Scientist: The target is a nucleic acid-binding protein from Thermococcus, or possibly one domain of it: MTSLFLDSNVIIEFAKDNPRAVELLEHIFKHSFTAFVNGIVYSEVFFIFIKAKTGKSYWELKKNKSLVKETAEEFLKSLFPMLSIPNFLEVTSEIILLSIEVSRKYGLLPNDALILATCKFYGIKYLVSLDDDFKEACKKEGIVLIDSVEKLKEELTERGIPAKGDKKT

The starting minibinder is: NRRRIRELKGQIEELLSVLREKFREKGYAEAIYKLIKKAAEEVFKSSDVEEYEKKKLFLEQTLNKLFYN

Structure prediction before any mutation:
């Protein structure tokens, strides 16, 4: 069973009803893939949700705990169940140490570096994201950046795994 | 194994019905239920018993993660 790591970007784009993200997540859930996320993905998705719902700055949110409580309840009922479908991986101290080297090598910001380092640590070869910032680092680390159903099918055919959707003619 | 596929299809449909009810009880977004439902129902186009068993397991695990953890 092929393992995929889901970046925050694809989940956020799904929430925005982006057709590429919707198609990609539907395909992943239709087929026998094992999907993963981690605490970094959770944190990014939740923070972006808060900003989208409230329109408030970080500073304004720090001053308004009741607004954060209300938004957390909305998140729990709306987008959080989506994050519970994949499996959660821990961010270990080894992953943190790897992430510093990723940032030094490729200039990835801390959260992106932690996401890539998680893939490296757990041996996950496929990173699902619509964010081009990962391209150079993924290429050099032997991680395949998946930004479409077509790319995913190509990679599975190249590695000898039958392409999904062949079962109907 | 058409009998087995019919049995598994019925079990999948029951799991989807339970999932829908739990989403309603918790007030979870219907769009997420619909994503799960659409993904699961694609298996009904298959004649492969193993694909049905995998989808049943997926739904059981999803229910457990969302409501029984």
């Amino acid at each position: 069973m092929t393992s995929l790591f889901l970046d925050s970007n694809v989940i956020i784009e799904f929430a925005k009803d982006n057709p590429r993200a919707v198609e990609l997540l539907e395909h992943i859930f239709k087929h026998s893939f094992t999907a993963f996320v981690n605490g970094i993905v959770y944190s990014e998705v939740f923070f972006i949700f808060i900003k989208a719902k409230t329109g408030k700055s970080y500073w304004e949110l720090k001053k308004n705990k009741s607004l954060v409580k209300e938004t957390a309840e909305e998140f729990l009922k709306s987008l959080f169940p989506m994050l519970s479908i994949p499996n959660f991986l821990e961010v270990t101290s080894e992953i943190i140490l790897l992430s510093i080297e990723v940032s030094r090598k490729y200039g990835l910001l801390p959260n992106d570096a932690l996401i890539l380092a998680t893939c490296k640590f757990y041996g996950i070869k496929y990173l699902v994201s619509l964010d081009d910032d990962f391209k150079e680092a993924c290429k050099k680390e032997g991680i395949v950046l998946i930004d479409s159903v077509e790319k995913l099918k190509e990679e599975l055919t190249e590695r000898g795994i039958p392409a999904k959707g062949d079962k109907k003619t | 194994n058409r009998r087995r596929i019919r049995e598994l299809k019925g079990q999948i449909e029951e799991l989807l019905s339970v999932l829908r009810e739990k989403f309603r009880e918790k007030g979870y977004a219907e769009a997420i239920y619909k994503l799960i439902k659409k993904a699961a129902e694609e298996v009904f186009k298959s004649s492969d018993v193993e694909e049905y068993e995998k989808k049943k397991l997926f739904l059981e695990q999803t229910l457990n993660k969302l409501f029984y953890n």

Where is the site?

Colleague: It is a mostly helical surface that includes the target's Phe14, Glu26, Phe29, Lys30 and the stretch from Leu76 to Asn87. The starting binder has no reliable placement on it. Every structure and binding effect we discuss is a model's prediction, not an experimental finding.

Scientist: How does the binder mutation p.Tyr28Phe look for binding?

Colleague: Poor; predicted binding deteriorates. This removes a hydroxyl from a loop residue. Neither version docks convincingly, so no contact explains the decline, and we keep the starting design.

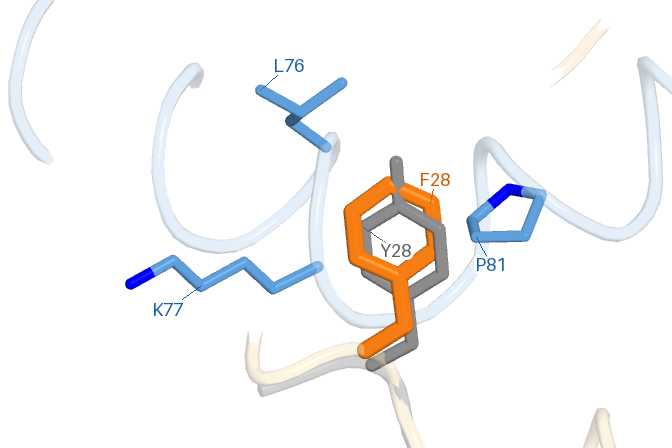
The p.Tyr28Phe mutation near target Leu76, Lys77 and Pro81, with the old side chain gray, the new one orange and target residues blue. Only one of the repeated predictions is pictured each time, with dashes for its possible hydrogen bonds; a bond that most other predictions lack is treated as absent in the text.

Scientist: Does p.Phe23Leu favour binding or disfavour it?

Colleague: The prediction disfavours it. An aromatic ring in the binder's first helix becomes a smaller aliphatic group. Again neither version has a dependable pose to interpret, so Phe23 stays.

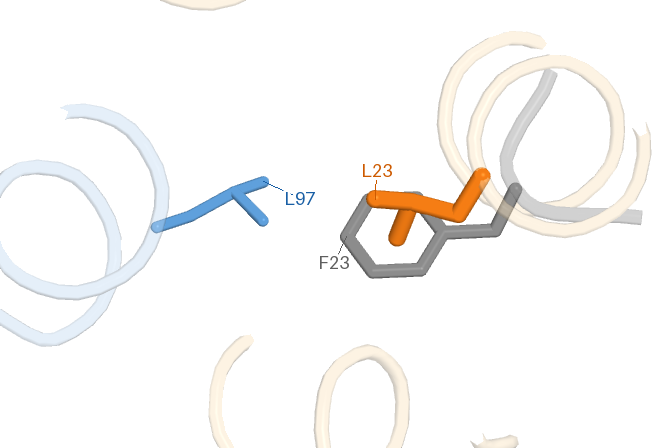
The p.Phe23Leu mutation near target Leu97, with the old binder laid onto the new pose.

Scientist: Tell me whether p.Ala39Pro/p.Lys54Arg tends to improve or spoil binding.

Colleague: It tends to improve predicted binding, and becomes the best design so far. The binder now has a credible pose. Pro39, in its second helix, rests against the target's Glu26, Phe29 and Lys30, while Arg54, in its third, grazes target Ser32. Proline often disrupts helices, but its compact ring may suit this spot. The credit belongs to the pair.

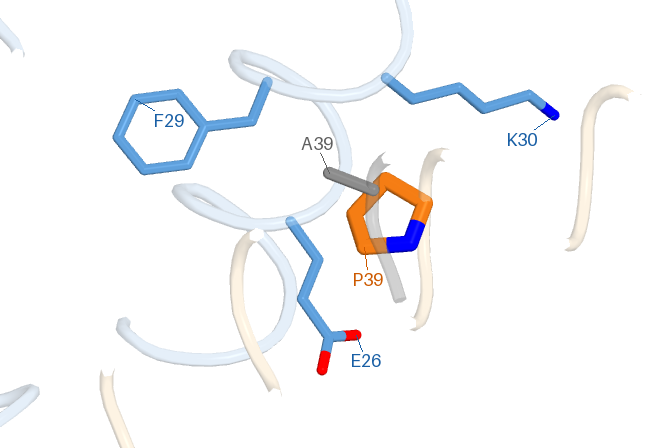
The p.Ala39Pro mutation with target Glu26, Phe29 and Lys30.

Scientist: How does p.Lys65Arg/p.Leu66Arg look?

Colleague: Very poor; predicted binding falls sharply. In the binder's third helix, Lys65 hydrogen-bonds to the target's Asn87 and Ile85 backbone, and Leu66 lies against Pro81 and Ile85. With both arginines, no reliable pose remains. A charge on that nonpolar patch is a plausible cause, though either mutation could contribute.

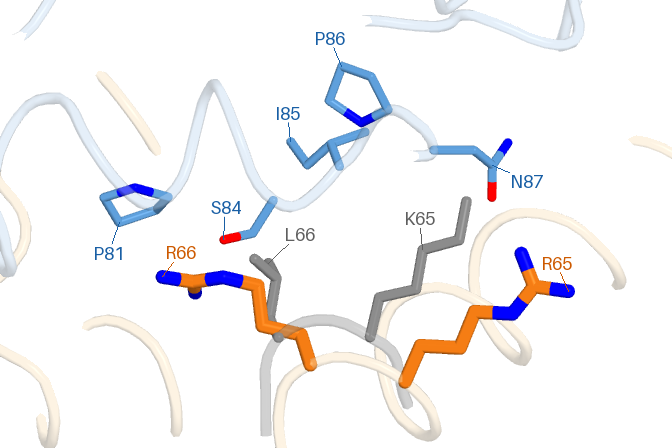
The p.Lys65Arg/p.Leu66Arg variant laid onto the earlier design's pose, near target Pro81, Ile85 and Asn87.

Scientist: Does p.Lys38Arg favour binding or disfavour it?

Colleague: Neither, it seems from the prediction. Either side chain reaches from the second helix to form a salt bridge with target Glu26, which may explain the tie. Arginine loses lysine's packing there, and binder Glu42 loses its salt bridge to target Lys30. Lys38 stays for now.

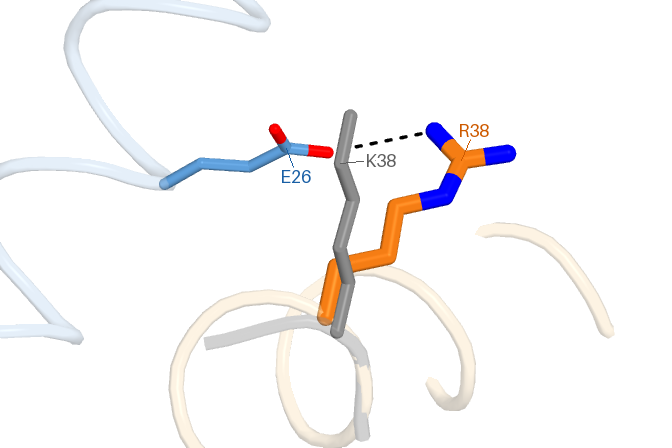
The p.Lys38Arg mutation with target Glu26.

Scientist: Would p.Ala31Gln tend to improve binding or spoil it?

Colleague: It is predicted to improve it, and we carry it forward. Ala31, in the second helix, only brushes target Phe14. Glutamine is long enough to lie against that residue and hydrogen-bond to its backbone. Binder Thr62 and Lys65 also settle against target Ile85. Together these gains apparently outweigh losing the salt bridge between binder Glu42 and target Lys30.

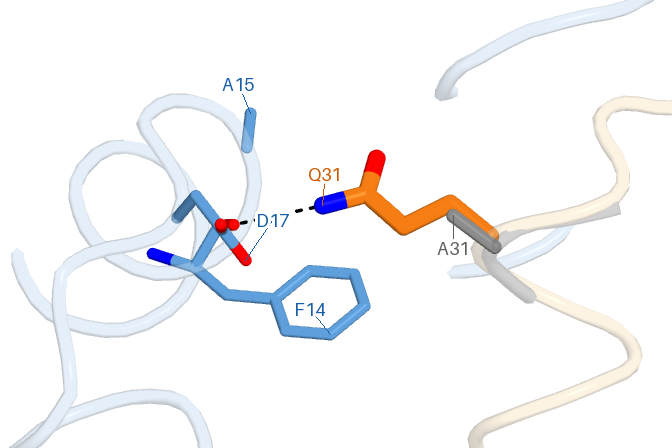
The p.Ala31Gln mutation with target Phe14, Ala15 and Asp17.

Scientist: What is the outlook for p.Gly27Trp?

Colleague: Much weaker predicted binding. The binder's Gly27 sits in a loop, just touching target Lys77, and with tryptophan the binder has no convincing placement. There may be no room for the large ring, or the loop may need a backbone shape that glycine adopts easily.

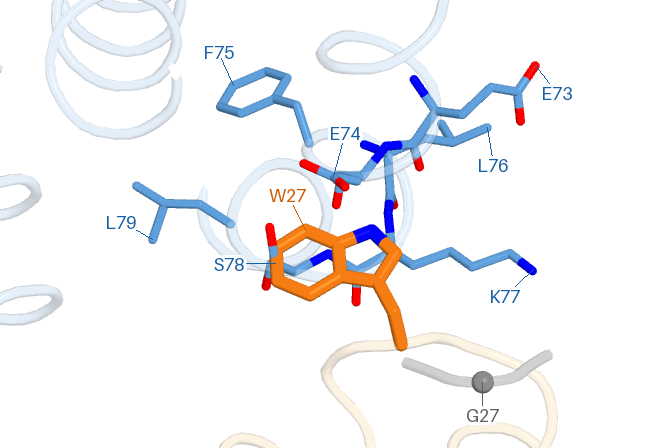
The p.Gly27Trp variant laid onto the earlier design's pose, near target Leu76, Lys77 and Ser78.

Scientist: Does p.Lys55Gln favour binding or disfavour it?

Colleague: The prediction strongly favours it, making this the best design so far. Lys55, in the third helix, leans on target Lys30 and hydrogen-bonds to Ser32 and the backbones of Phe29 and Lys30. Glutamine only skims those residues, while neighbouring binder Arg54 gains a backbone hydrogen bond to Ser32. The lost contacts hardly explain a gain; perhaps removing a positive charge beside Lys30 relieves repulsion.

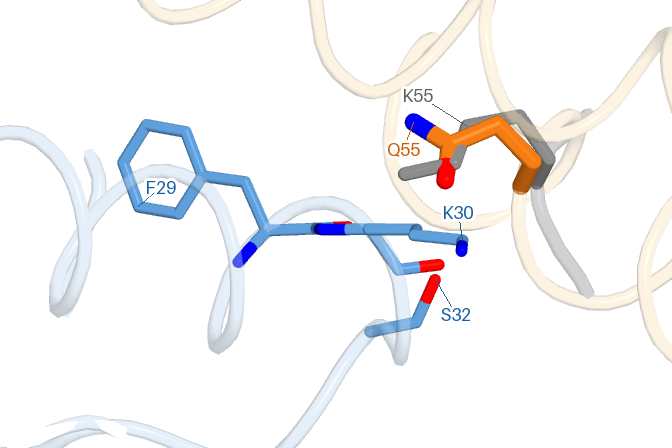
The p.Lys55Gln mutation with target Phe29, Lys30 and Ser32.

Scientist: Tell me whether p.Gln31Lys/p.Leu35Thr/p.Thr62His tends to improve or spoil binding.

Colleague: It tends to spoil predicted binding badly. Lys31 keeps the contacts with target Phe14, adding a hydrogen bond to the Ala15 backbone and a salt bridge with Asp17. Thr35, in the second helix, retains leucine's contacts with Phe14, Phe29 and Met82 but loses Leu25 and Glu26. His62 still meets target Ile85, yet binder Lys65 and Leu66 stop packing there. The bulkier histidine may crowd them away, but no mutation is isolated, and none is kept.

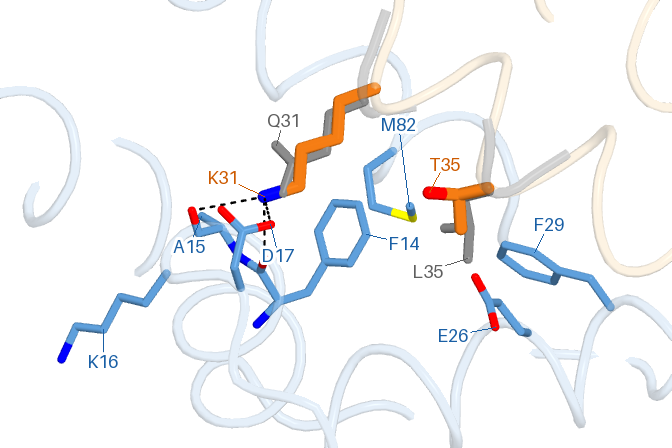
The p.Gln31Lys and p.Leu35Thr mutations with target Phe14, Ala15, Asp17, Phe29 and Met82.

Scientist: How does p.Arg54Glu look for binding?

Colleague: Poor; binding is predicted to weaken. The hydrogen bond to target Ser32 survives, since it uses the binder's backbone, but arginine's packing against target Met1 disappears. That loss or the reversed charge could be responsible. Arg54 stays.

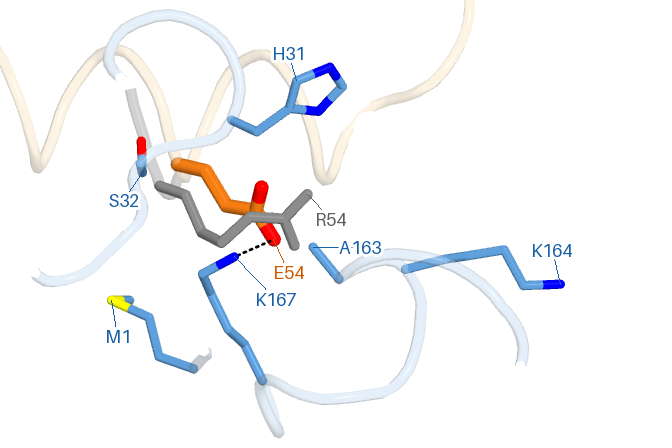
The p.Arg54Glu mutation with target residues including Met1, His31 and Ser32.

Scientist: Does p.Leu35Ala favour binding or disfavour it?

Colleague: Neither, as predicted, so it isn't adopted here. Leucine touches the target's Phe14, Leu25, Glu26, Phe29 and Met82, whereas alanine reaches only Phe14. The contacts don't explain the tie, which suggests that filling this space contributes less than it appears to.

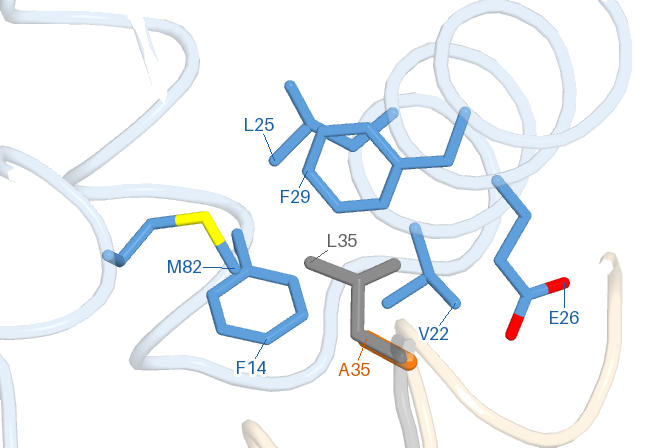
The p.Leu35Ala mutation with target Phe14, Leu25, Glu26, Phe29 and Met82.

Scientist: Would p.Leu35Ala/p.Lys38Arg/p.Phe44Leu tend to improve binding or spoil it?

Colleague: It is expected to improve it, and all three mutations enter the best design so far. Ala35 again touches only target Phe14, Arg38 keeps lysine's packing and salt bridge with Glu26, and binder Glu42 regains its salt bridge to Lys30. Position 44, in the second helix, has no lasting target contact as either residue. The first two mutations were each neutral alone, so Leu44 may act indirectly, or the combination may matter.

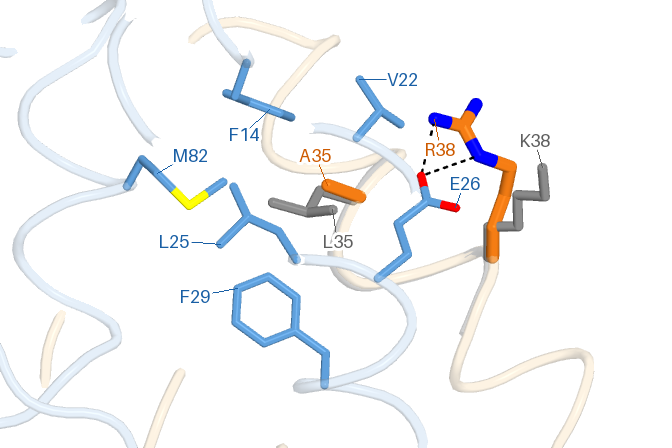
The p.Leu35Ala and p.Lys38Arg mutations with target residues including Phe14, Glu26 and Phe29.

Scientist: How does p.Arg38Met/p.Val43Phe look?

Colleague: Very poor; predicted binding deteriorates steeply, and no trustworthy pose remains. Methionine cannot reproduce Arg38's salt bridge with target Glu26. Phenylalanine adds bulk in the second helix, where Val43 lightly touches target Lys30. Lost charge pairing, crowding or both could be at work.

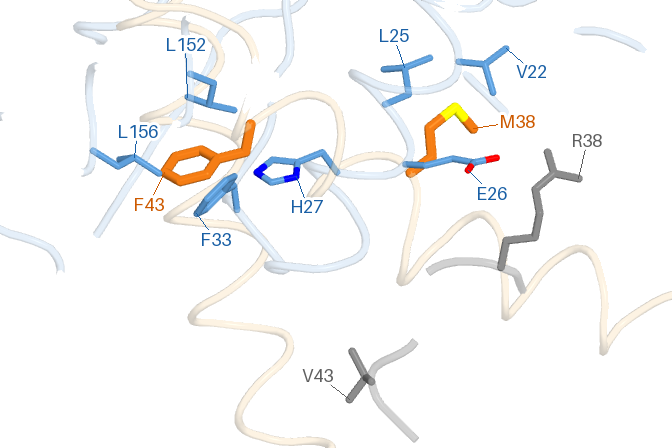
The p.Arg38Met/p.Val43Phe variant laid onto the earlier design's pose, near target Val22, Glu26 and His27.

Scientist: Does p.Leu66Asp favour binding or disfavour it?

Colleague: The prediction disfavours it. Leu66 covers the target's Pro81, Ser84 and Ile85, while aspartate makes no lasting contact. Binder Thr62 and Lys65 stop packing against Ile85, and binder Ile32 leaves Leu79. Binder Lys65 gains a hydrogen bond to the Pro86 backbone, and Phe67 meets target Phe80 and Ser84, but these don't compensate. This largely nonpolar patch seems to prefer a hydrophobic partner, so Leu66 stays.

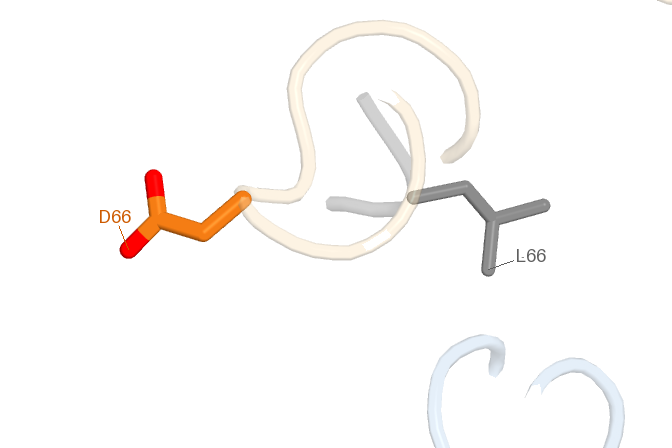
The p.Leu66Asp mutation, with the old binder laid onto the new pose and no target residue close enough to draw.

Scientist: Tell me whether p.Phe58Val/p.Lys65Arg tends to improve or spoil binding.

Colleague: It spoils predicted binding severely. Phe58, in the third helix, spans the target's Phe29 and Ile85; the smaller valine touches Ser32 instead. Arg65 keeps the packing against Ile85 and the hydrogen bond to Asn87, but not the bond to Ile85's backbone. Binder Arg54 loses its bond to Ser32, although Val43 gains packing against Lys30. Losing the aromatic bridge is a plausible cause, but these effects can't be separated.

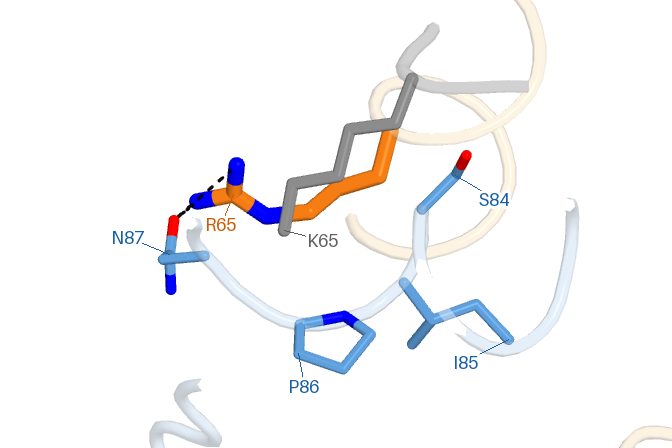
The p.Lys65Arg mutation with target Ser84, Ile85, Pro86 and Asn87.

Scientist: What is the outlook for p.Ala35Gln/p.Arg54Leu?

Colleague: Far weaker predicted binding. Gln35 keeps target Phe14, reaches Phe29 and Met82, and hydrogen-bonds to the Val22 backbone. Leu54 retains the backbone bond to Ser32, while binder Ile32 loses Leu79. A polar amide may be costly among those hydrophobic side chains, or removing arginine may hurt. The added contacts alone would mislead us.

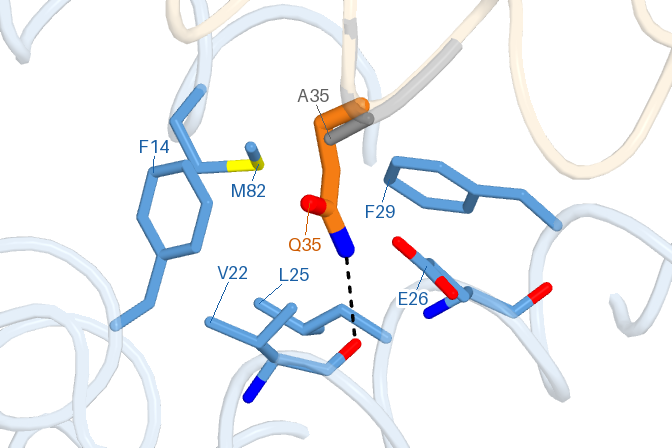
The p.Ala35Gln mutation with target Phe14, Val22, Phe29 and Met82.

Scientist: Does p.Arg38Asn/p.Asp48Phe/p.Lys65Thr favour binding or disfavour it?

Colleague: The prediction strongly disfavours it, and the pose shifts. Asn38 offers target Glu26 a hydrogen bond in place of packing and a salt bridge. Thr65 merely grazes Ser84, giving up lysine's hold on Ile85 and Asn87. Position 48, in a loop, has no stable target contact either way. Shortening two long, charged side chains probably matters, though Phe48 could contribute indirectly.

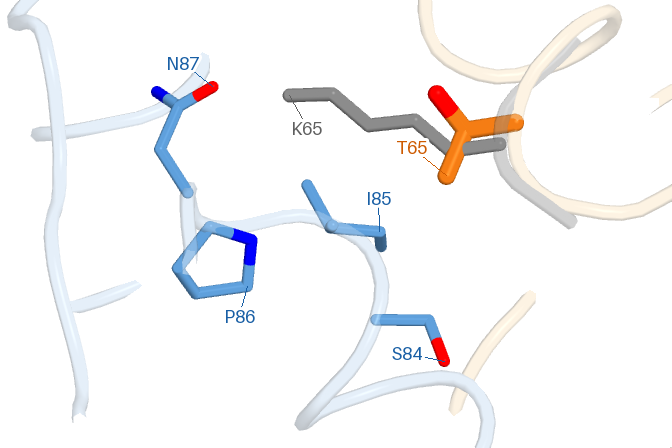
The p.Lys65Thr mutation with target Ser84, Ile85, Pro86 and Asn87.

Scientist: Would p.Ala35Tyr/p.Arg54Glu tend to improve binding or spoil it?

Colleague: It is predicted to spoil it greatly. Tyr35 extends beyond target Phe14 to Val22 and Glu26 and hydrogen-bonds to Asp17. Glu54 keeps the backbone bond to Ser32 and packs there, and binder Val43 gains packing against Lys30. However, binder Gln31 loses its hold on Phe14, and Ile32 leaves Leu79. The large ring may displace its neighbours, but Glu54 was already unfavourable alone, so tyrosine cannot take all the blame.

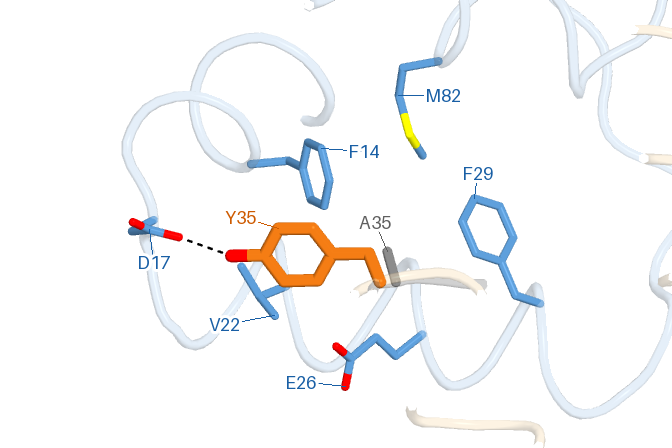
The p.Ala35Tyr mutation with target residues including Phe14, Asp17, Val22 and Glu26.

Scientist: Which design comes out best overall?

Colleague: The one carrying p.Ala31Gln/p.Leu35Ala/p.Lys38Arg/p.Ala39Pro/p.Phe44Leu/p.Lys54Arg/p.Lys55Gln. It has a confidently modelled interface and far better predicted binding than the start.

Its sequence is: NRRRIRELKGQIEELLSVLREKFREKGYAEQIYKAIKRPAEEVLKSSDVEEYERQKLFLEQTLNKLFYN

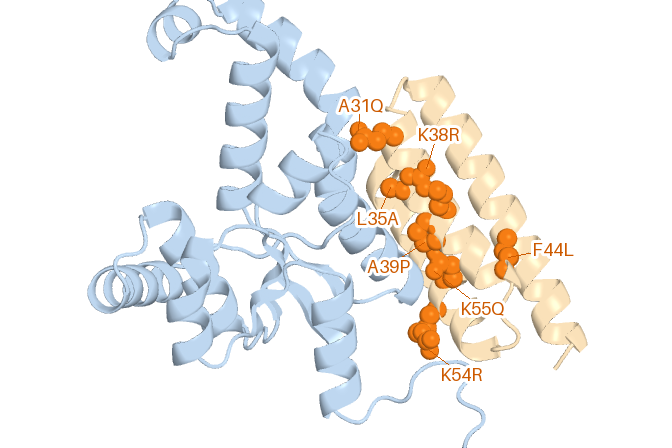
The whole final complex, with the target pale blue, the binder pale orange and side chains that differ from the start as orange spheres.

Scientist: So what does this target want from a binder?

Colleague: The predictions favour hydrophobic cover with polar contacts around it. Binder Ile32 lies against the target's Phe14, Leu79, Pro81 and Met82, and Pro39 against Glu26, Phe29 and Lys30. Aromatic Phe58 spans Phe29 and Ile85, and Ile36, Thr62 and Leu66 also gather on Ile85. In the binder's loop, Tyr28 meets Lys77 and Pro81, and Ala29 makes a backbone hydrogen bond to Lys77.

For polar contacts, they favour glutamine at 31 to reach target Phe14's backbone, a positive side chain at 38 for Glu26, and lysine at 65 for Asn87 and the Ile85 backbone. Binder Glu42 pairs with Lys30, and Arg54's backbone bonds to Ser32. Neutral glutamine does much better than lysine at 55, and alanine is enough at 35.

They argue against tryptophan at 27, glutamate at 54 and a charge at 66. Shrinking Phe58, replacing Lys65, neutralising position 38 and putting polar residues at 35 also look risky, though that evidence comes only from combined mutations. At this site, more contacts do not reliably mean better predicted binding.